A nanobody at this site on the DUF1488 domain-containing protein faces a mixed chemical problem. The surface is built largely from β-strands and a proline-rich loop, and its nonpolar groups lie close to charged ones. A binder has to cover the former while leaving the latter either water or a suitable partner.

The target sequence is: MPLTSGRFIGHEQDRGIIQFSMHDGAKEIPCAISTSAMDDLERGPQTRPEHREAQFTRLRDRIETRAASKYSACEFEGTPPGIVLRSIDFRG

The starting nanobody is: QLQLQESGPGLVKPSETLSLTCTVSGGSVIDEKYLWGWIRQPPGKGLEWIGHIFATGSTLYNPSLENRVTISVDTSKNQFSLKLSSVTAADTAVYYCARTPFVSPDFDHRGQGTLVTVSS

Here is the predicted structure of the unmutated complex.
């Protein structure tokens, strides 16, 4: 498993995502998870924006595990290539 | 408001180092929400990603170029730069500096572009 934890960057409300990073050794890998995916994982009501960092922290192990699996499968998006997690990534 | 401006020589001799600087105004190169990068477009071809630098100073380069590319930042001047060593005619292109949100399908801002020609 090459990826290790990185930094929480922030909530980008316009796109409904949480931005964070992971590391492949010295390489920093840009990552994101949709806020709807996090709400779905907790099976709760829509989380208020000011609570999104705490929500990410609660879910961090699950989020990072799934990001690492997409990284290993080379499922990249964007420029630079990064990992984006959505609700579908946690179903099944 | 946010502006990115490329500067540097437009003509570089083969085997030498191409060196460009991007000056950022209306934003900060140390803003953790963004990455700062370089792309290029050779004549008659599509855009090619060169690399990015993170606020932490870490870099991510296109594997096809990574042994020849260095991207760096000068926080005191609010600039970031590209050095591409050992150039050939294949490196002739319009070079753009760009900003992207931490994860994005594309850049949200880029410069005007500057043509760099590699020629004897």
């Amino acid at each position: 498993m090459p990826l290790t934890s990185g930094r929480f960057i922030g909530h980008e409300q316009d796109r409904g995502i949480i931005q964070f990073s992971m590391h492949d050794g010295a390489k920093e890998i840009p990552c994101a998870i949709s806020t709807s995916a996090m709400d779905d994982l907790e099976r709760g009501p829509q989380t208020r924006p000011e609570h999104r960092e705490a929500q990410f922290t609660r879910l961090r192990d699950r989020i990072e595990t799934r990001a690492a699996s997409k990284y290993s499968a080379c499922e990249f998006e964007g420029t630079p290539p990064g990992i984006v997690l959505r609700s579908i990534d946690f179903r099944g | 408001q946010l502006q990115l401006q490329e500067s540097g020589p437009g003509l570089v001799k083969p085997s030498e180092t191409l060196s460009l600087t991007c000056t950022v105004s209306g934003g900060s190169v140390i803003d953790e929400k963004y990455l700062w990068g370089w792309i290029r477009q050779p004549p008659g071809k599509g855009l090619e990603w060169i690399g990015h630098i993170f606020a932490t100073g870490s870099t991510l380069y296109n594997p096809s170029l990574e042994n020849r590319v260095t991207i760096s930042v000068d926080t005191s001047k609010n600039q970031f730069s590209l050095k591409l060593s050992s150039v050939t005619a294949a490196d002739t292109a319009v070079y753009y500096c760009a900003r992207t949100p931490f994860v994005s399908p594309d850049f949200d801002h880029r410069g005007q572009g500057t043509l760099v020609t590699v020629s004897s």

Every structure and effect described here is predicted, and none rests on measurement. Residues are numbered sequentially along each chain, not by an antibody scheme, and belong to the binder unless identified as the target's.

At the outset, Phe102 and Val103 of CDR3 lie across the target's strands, CDR2 meets target Glu28, and Glu32 of CDR1 forms a salt bridge with target Arg7. Leu35, Trp49, His52 and Leu60 gather around Pro80 in the target's loop. Each step edits the running best and is compared with it.

## Step 1: Ser58

With glycine in place of Ser58 in CDR2, the binder is predicted to hold the target less tightly. Serine forms a hydrogen bond with target Glu28, whereas glycine makes no lasting contact. Losing the hydroxyl probably deprives the carboxylate of a useful partner, and the starting design remains the running best.

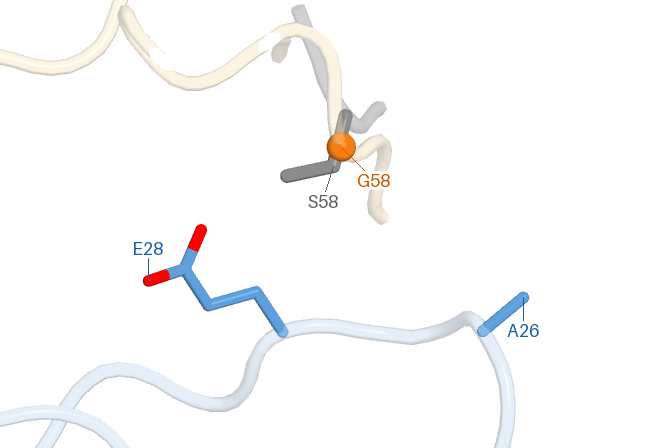
Glycine (new, orange) in place of Ser58 (old, gray), with target Ala26 and Glu28 in blue. In every panel, a dashed line is a polar contact in that particular model; the text follows the consensus of the predictions, so the two can differ.

## Step 2: Thr56

The predicted consequence of aspartate in place of Thr56 is greatly weakened binding. This CDR2 threonine rests against target Arg7 and hydrogen-bonds to target Glu28, and the variant cannot be placed reliably on the target. A plausible cause is that aspartate puts a negative charge where the glutamate had a hydrogen-bond donor. Threonine stays.

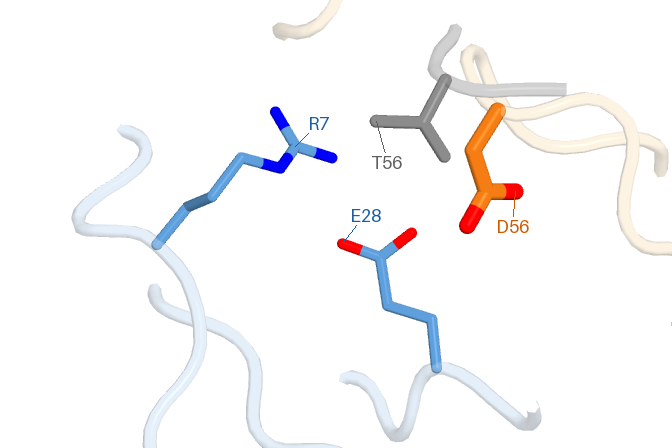
Aspartate in place of Thr56, beside target Arg7 and Glu28.

## Step 3: Phe102

Introduced into CDR3, leucine in place of Phe102 gives a computed affinity that is roughly conserved. The ring covers target Ile9, Gln19, Phe20, Ser21 and Pro30. Leucine no longer reaches target Phe20 or Ser21, but adds backbone hydrogen bonds to target Arg15 and Gln19, which may offset the lost packing in this design. With no clear gain, the edit is not kept.

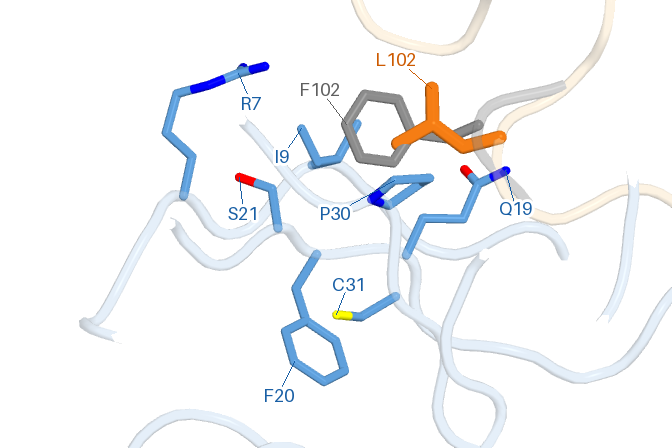
Leucine in place of Phe102, among target Ile9, Gln19, Phe20, Ser21 and Pro30.

## Step 4: Phe54

With arginine in place of Phe54 in CDR2, the nanobody is expected to bind far less tightly. Phenylalanine lies against target Glu28 and Pro30, while the arginine variant has no dependable bound arrangement. Although arginine could in principle pair with the glutamate, it seems a poor substitute for a flat, nonpolar face over these strand residues. Phenylalanine is retained.

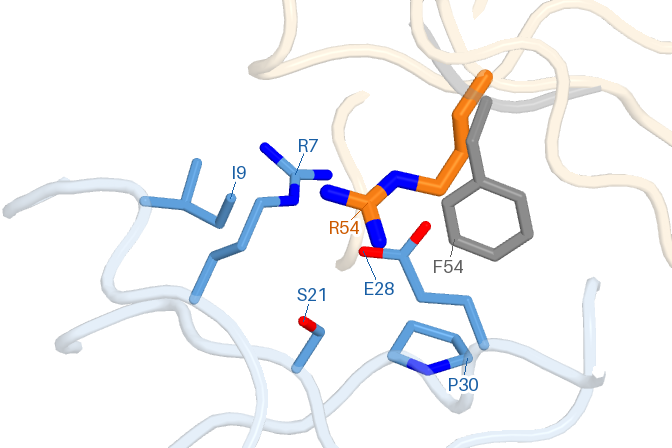
Arginine in place of Phe54, laid onto the earlier design's pose near target Glu28 and Pro30.

## Step 5: Lys33 and Ser104

The modelled consequence of arginine in place of Lys33, together with alanine in place of Ser104, is strengthened binding. In CDR1, either basic residue only grazes target Ile9 and Gln19. In CDR3, alanine keeps serine's backbone-to-backbone hydrogen bond with target Thr79. These unchanged contacts do not explain the gain, and neither edit can be credited alone. Both enter the running best.

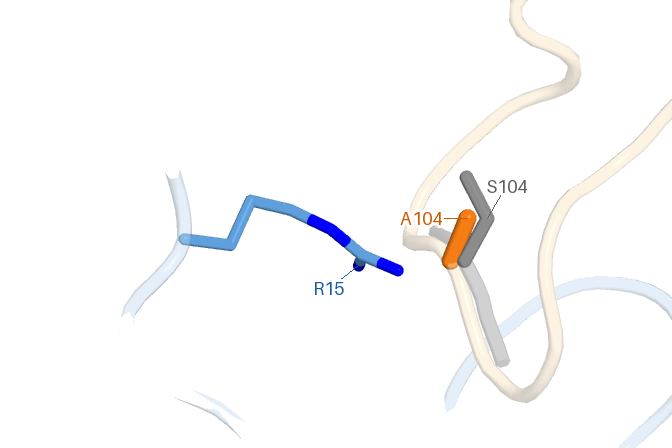
Alanine in place of Ser104, shown with target Arg15.

## Step 6: Arg33

Threonine in place of Arg33 compromises the predicted affinity. Threonine settles against target Ile9, which arginine only brushes, and the backbones of Phe102 and Val103 gain hydrogen bonds to target Gln19. Meanwhile, Val103 loses its contact with target Val84. This exchange offers no clear cause, but it shows that added contacts need not improve a design. Arginine stays.

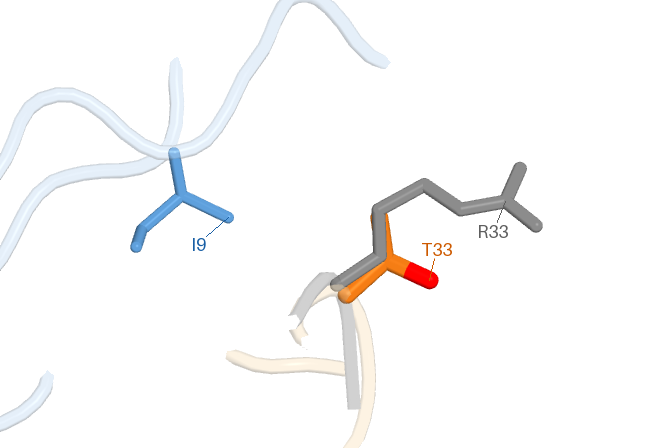
Threonine in place of Arg33, next to target Ile9.

## Step 7: Pro105

With glutamate in place of Pro105 in CDR3, the binder is predicted to grip the target more tightly. Proline skims target Arg15 and Gly78, and glutamate just as lightly skims target Gly78 and Thr79. Val103 again loses target Val84, so that contact appears dispensable. Since no salt bridge forms, the benefit may come from freeing the backbone of proline's ring. The edit is carried forward.

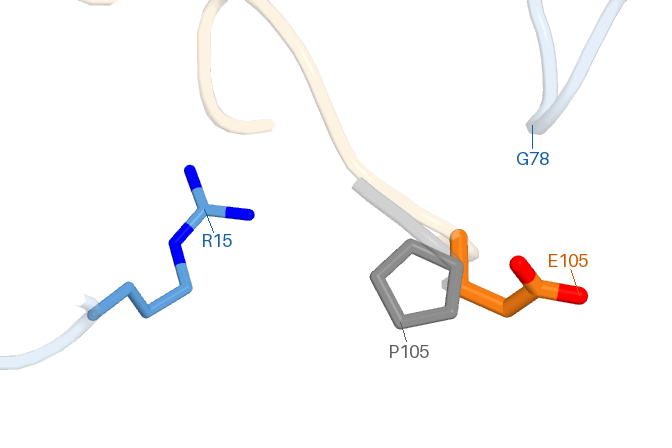
Glutamate in place of Pro105, with target Arg15 and Gly78.

## Step 8: Leu35

The computed consequence of valine in place of Leu35 is much weaker binding. The CDR1 leucine presses against target Pro80. Valine, shorter by a carbon, hardly reaches it, and Leu60 loses its contact with the same proline. Nonpolar character alone seems insufficient here, because the side chain must also span the gap. Leucine is retained.

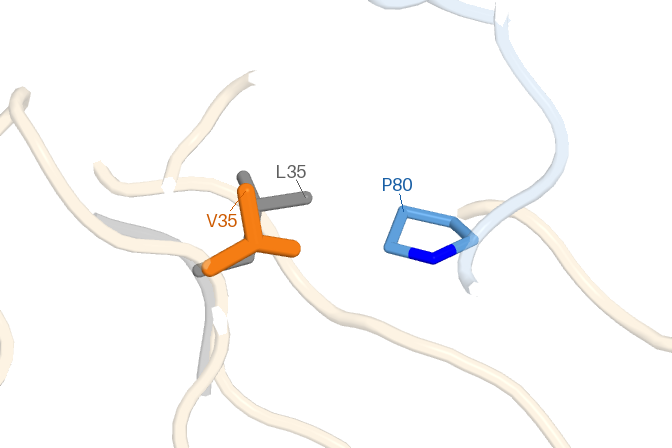
Valine in place of Leu35, beside target Pro80.

## Step 9: Thr100

Introduced into CDR3, histidine in place of Thr100 gives a modelled affinity that is severely compromised. Threonine makes only glancing contact with target Thr79 and Pro80, whereas histidine hydrogen-bonds to the backbone of the first and leans on the second. The backbones of Arg33 and Phe102 also gain bonds, to target Gln19 and Arg15 respectively.

However, Leu35 and Leu60 both lose target Pro80, and Phe102 loses target Ser21. The larger ring may win its contacts by displacing more valuable packing. The edit is discarded.

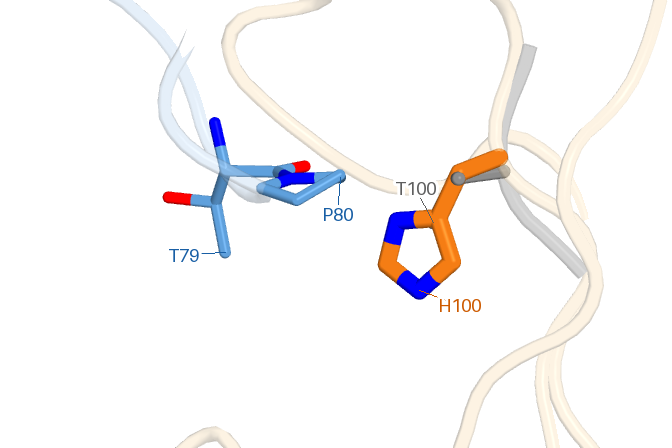
Histidine in place of Thr100, with target Thr79 and Pro80.

## Step 10: Thr56 and Val103

With phenylalanine in place of Thr56 and leucine in place of Val103, the nanobody is expected to bind far more weakly. In the running best, Thr56 hydrogen-bonds to target Glu28, while Val103 fits against target Pro30, Cys31 and Ala32 and bonds through its backbone to target Arg15. No trustworthy complex emerges for the variant. The missing hydroxyl, the added bulk or both could be responsible, and neither edit is kept.

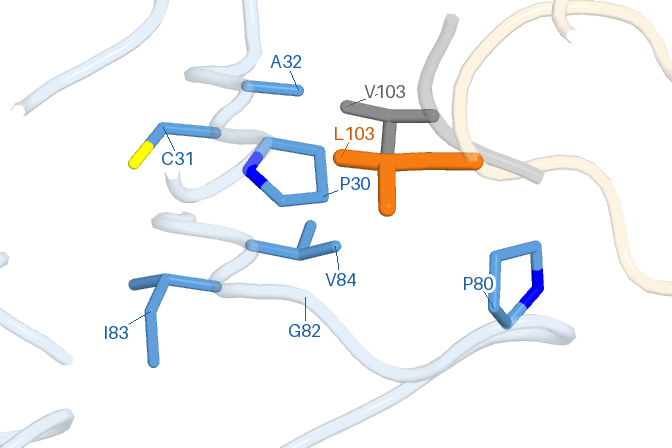
Leucine in place of Val103, near target Pro30, Cys31, Ala32 and Val84.

## Step 11: Glu105

The predicted consequence of glycine in place of Glu105 is stronger binding. The position stays at the margin, trading faint contact with target Gly78 and Thr79 for faint contact with target Arg15 and Thr79. Its neighbours change more. Val103 gains packing against target Gln19, and the backbone of Ala104 exchanges its hydrogen bond with target Thr79 for one with target Arg15.

Proline, glutamate and glycine allow progressively more backbone freedom, which suggests that flexibility here helps CDR3 settle onto the target. Glycine joins the running best.

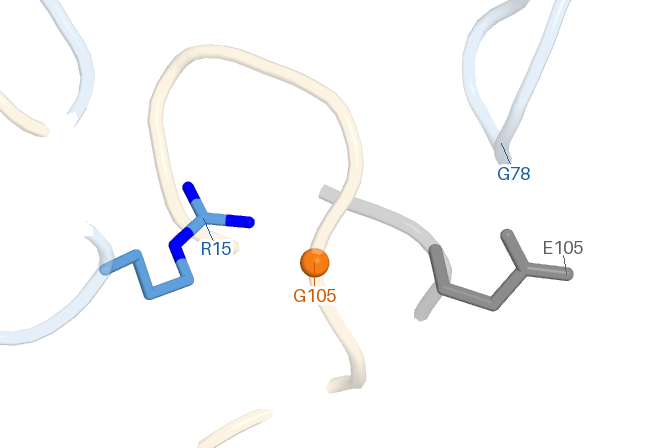
Glycine in place of Glu105, with target Arg15 and Gly78.

## Step 12: Phe107

Introduced into CDR3, tyrosine in place of Phe107 lowers the computed affinity. Both rings make only marginal contact with target Thr79, so the contacts leave the cost of the added hydroxyl unexplained. Phenylalanine stays.

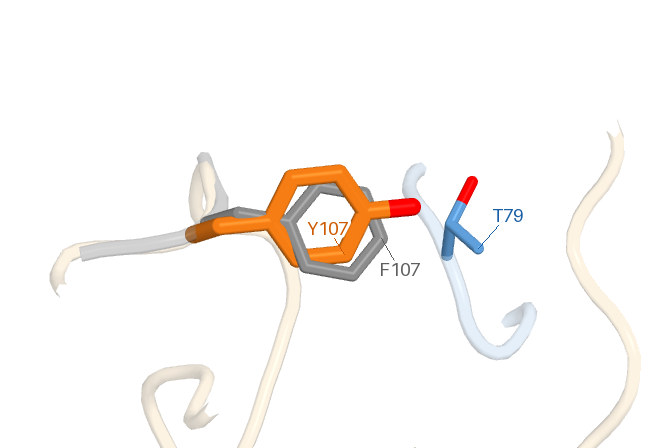
Tyrosine in place of Phe107, near target Thr79.

## Step 13: Thr56 and Thr100

With lysine in place of Thr56 and glutamine in place of Thr100, the binder is predicted to hold the target far less tightly. Beforehand, Thr56 bonds to target Glu28 and Thr100 sits at the fringe of target Thr79 and Pro80. Afterwards, the binding geometry is uncertain. A positive charge near the glutamate might look attractive, but either longer side chain may fit poorly, and their effects cannot be separated. Both threonines remain.

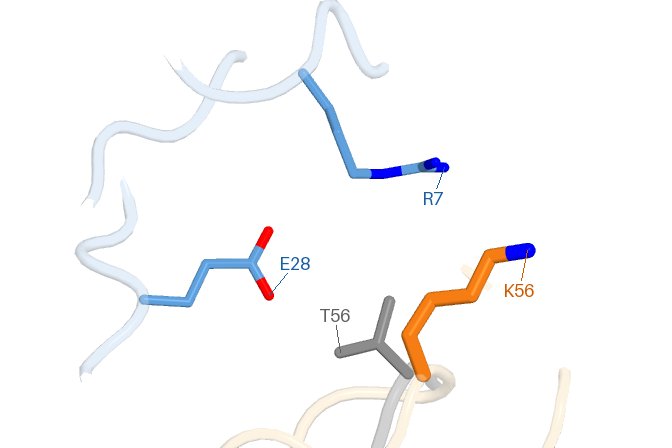
Lysine in place of Thr56, with target Arg7 and Glu28.

## Step 14: Thr100 and Val103

The expected consequence of isoleucine in place of Thr100, combined with serine in place of Val103, is greatly weakened binding. Thr100 only brushes the target's loop, but Val103 nestles against target Gln19, Pro30, Cys31 and Ala32. The variant finds no convincing position on the target. Serine may cover this patch poorly, or isoleucine may crowd the loop. The running best is unchanged.

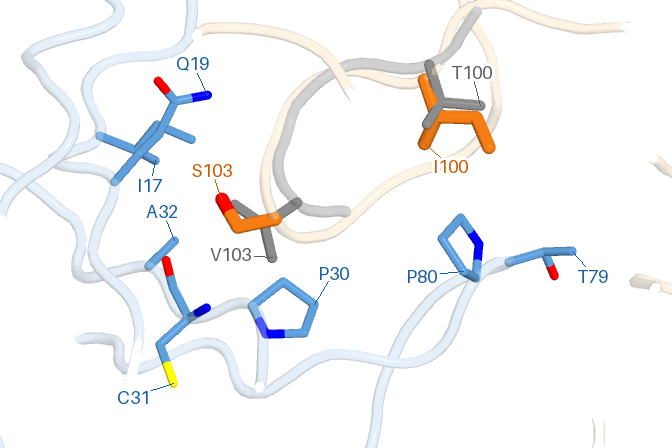
Serine in place of Val103 and isoleucine in place of Thr100, with target Gln19, Pro30, Cys31, Ala32, Thr79 and Pro80.

## Step 15: Phe102

Proline in place of Phe102 sharply reduces the modelled affinity. It keeps contact with target Ile9 and Gln19 but gives up target Phe20, Ser21 and Pro30. Farther away, Thr100 gains contact with target Pro80 as Leu35 and Leu60 lose it, and Leu60 also leaves target Pro30. A small residue with a constrained backbone probably both uncovers the strands and shifts the binder. The edit is rejected.

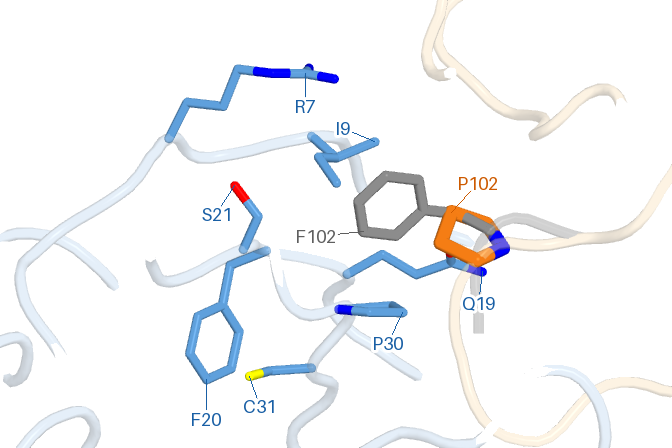
Proline in place of Phe102, among target Ile9, Gln19, Phe20, Ser21 and Pro30.

## Step 16: Pro101

With tryptophan in place of Pro101 in CDR3, the nanobody is predicted to bind much less tightly. Proline scarcely meets target Glu12 and Arg15, yet the variant yields no reliable complex. Proline may shape the loop that presents Phe102 and Val103, or there may be no room for an indole ring. Proline is retained.

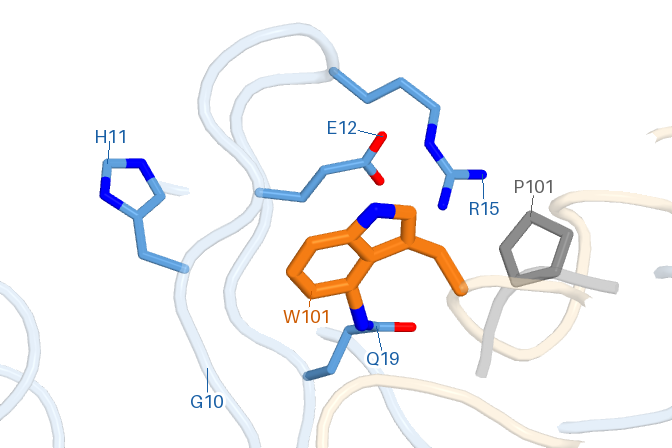
Tryptophan in place of Pro101, near target Glu12, Arg15 and Gln19.

## Step 17: Phe102

The computed consequence of tryptophan in place of Phe102 is far weaker binding. Tryptophan covers the same target residues as phenylalanine and adds hydrogen bonds to the backbone of target Phe20 and Cys31. Pro101 and Ala104 also gain contacts with target Pro80.

Against this, Leu35 and Leu60 lose that proline, and the hydrogen bond from Ser58 moves to the backbone of target Glu28. As in step 9, accommodating a larger ring appears to disturb the fit elsewhere. Phenylalanine stays.

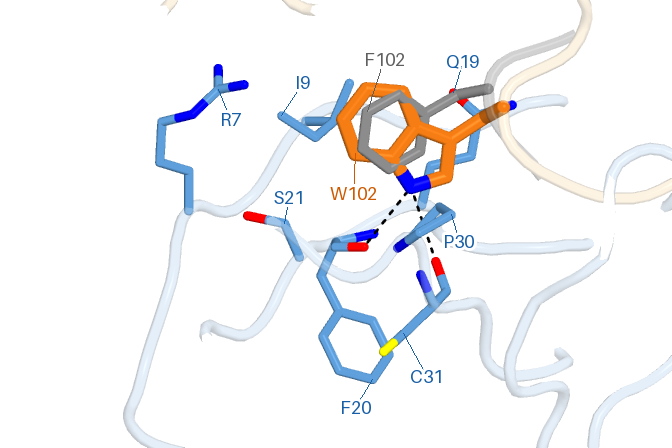
Tryptophan in place of Phe102, with target Ile9, Gln19, Phe20, Ser21, Pro30 and Cys31.

## Step 18: Phe102

Introduced into the binder, histidine in place of Phe102 gives a predicted affinity that is greatly compromised. Histidine keeps target Ile9, Gln19, Ser21 and Pro30 but misses target Phe20, and Val103 loses target Gln19. The smaller, more polar ring probably fills the space less well and costs more to remove from water. The edit is not kept.

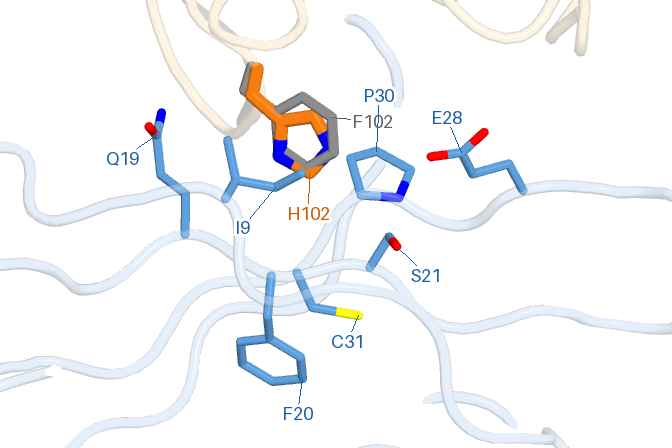
Histidine in place of Phe102, among target Ile9, Gln19, Phe20, Ser21 and Pro30.

## Step 19: Phe102

With leucine in place of Phe102, the present binder is expected to bind far less tightly. Of the ring's packing partners, leucine retains only target Ile9 and Pro30. It adds a backbone hydrogen bond to target Gln19, but Val103 no longer rests against that residue.

The same edit is about neutral in step 3, before the changes at positions 33, 104 and 105. Those changes may seat CDR3 in a way that depends more on the ring, so tolerance in one design need not transfer to another. Phenylalanine is retained.

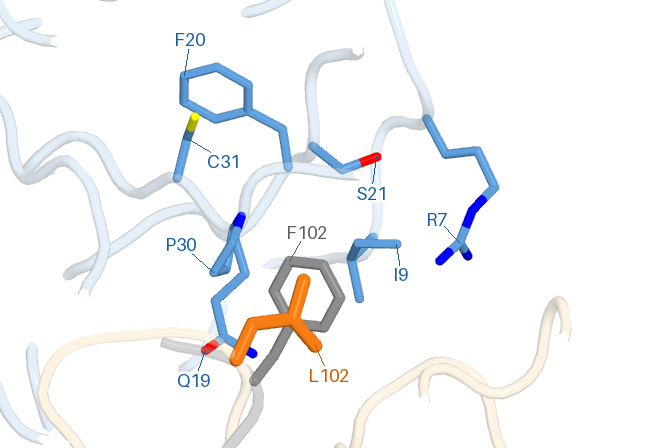
Leucine in place of Phe102, shown with target Ile9, Gln19, Phe20, Ser21 and Pro30.

## The resulting design

The overall best is the design from step 11, with arginine in place of Lys33, alanine in place of Ser104 and glycine in place of Pro105. It is predicted to bind far better than the starting nanobody, and its interface is modelled with confidence.

Its sequence is: QLQLQESGPGLVKPSETLSLTCTVSGGSVIDERYLWGWIRQPPGKGLEWIGHIFATGSTLYNPSLENRVTISVDTSKNQFSLKLSSVTAADTAVYYCARTPFVAGDFDHRGQGTLVTVSS

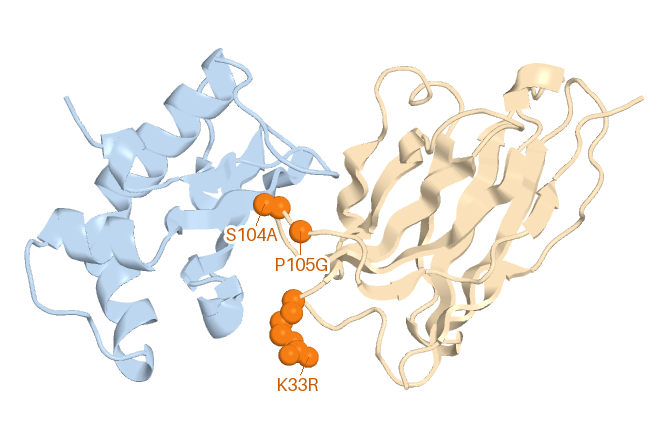
The whole final complex, with the target in pale blue, the binder in pale orange and the side chains that differ from the start as orange spheres.

## What this target asks of a binder

On the target's strands, the predictions favor closely fitted nonpolar side chains: Phe102 over target Ile9, Gln19, Phe20, Ser21 and Pro30, and Phe54 against target Glu28 and Pro30. Val103 extends this patch, although its replacements are tested only alongside other edits. Small hydroxyl side chains at 56 and 58 suit target Glu28. Target Pro80 calls for the reach of Leu35, accompanied by Trp49, His52 and Leu60. Those companions, like the salt bridge from Glu32 to target Arg7, are present in the final model but never edited.

The predicted gains come from positions whose side chains make little contact. They favor flexible glycine at 105 and the pair of Arg33 and Ala104, with Thr100, Pro101 and Phe107 left as they are.

The predictions disfavor arginine at 54, aspartate at 56, a shorter side chain at 35 or 58, bulky rings at 100 or 101, and every tested replacement for Phe102 in the final design. New hydrogen bonds do not rescue variants that pull Leu35 and Leu60 away from target Pro80, so an edit is best judged by its effect on the whole interface.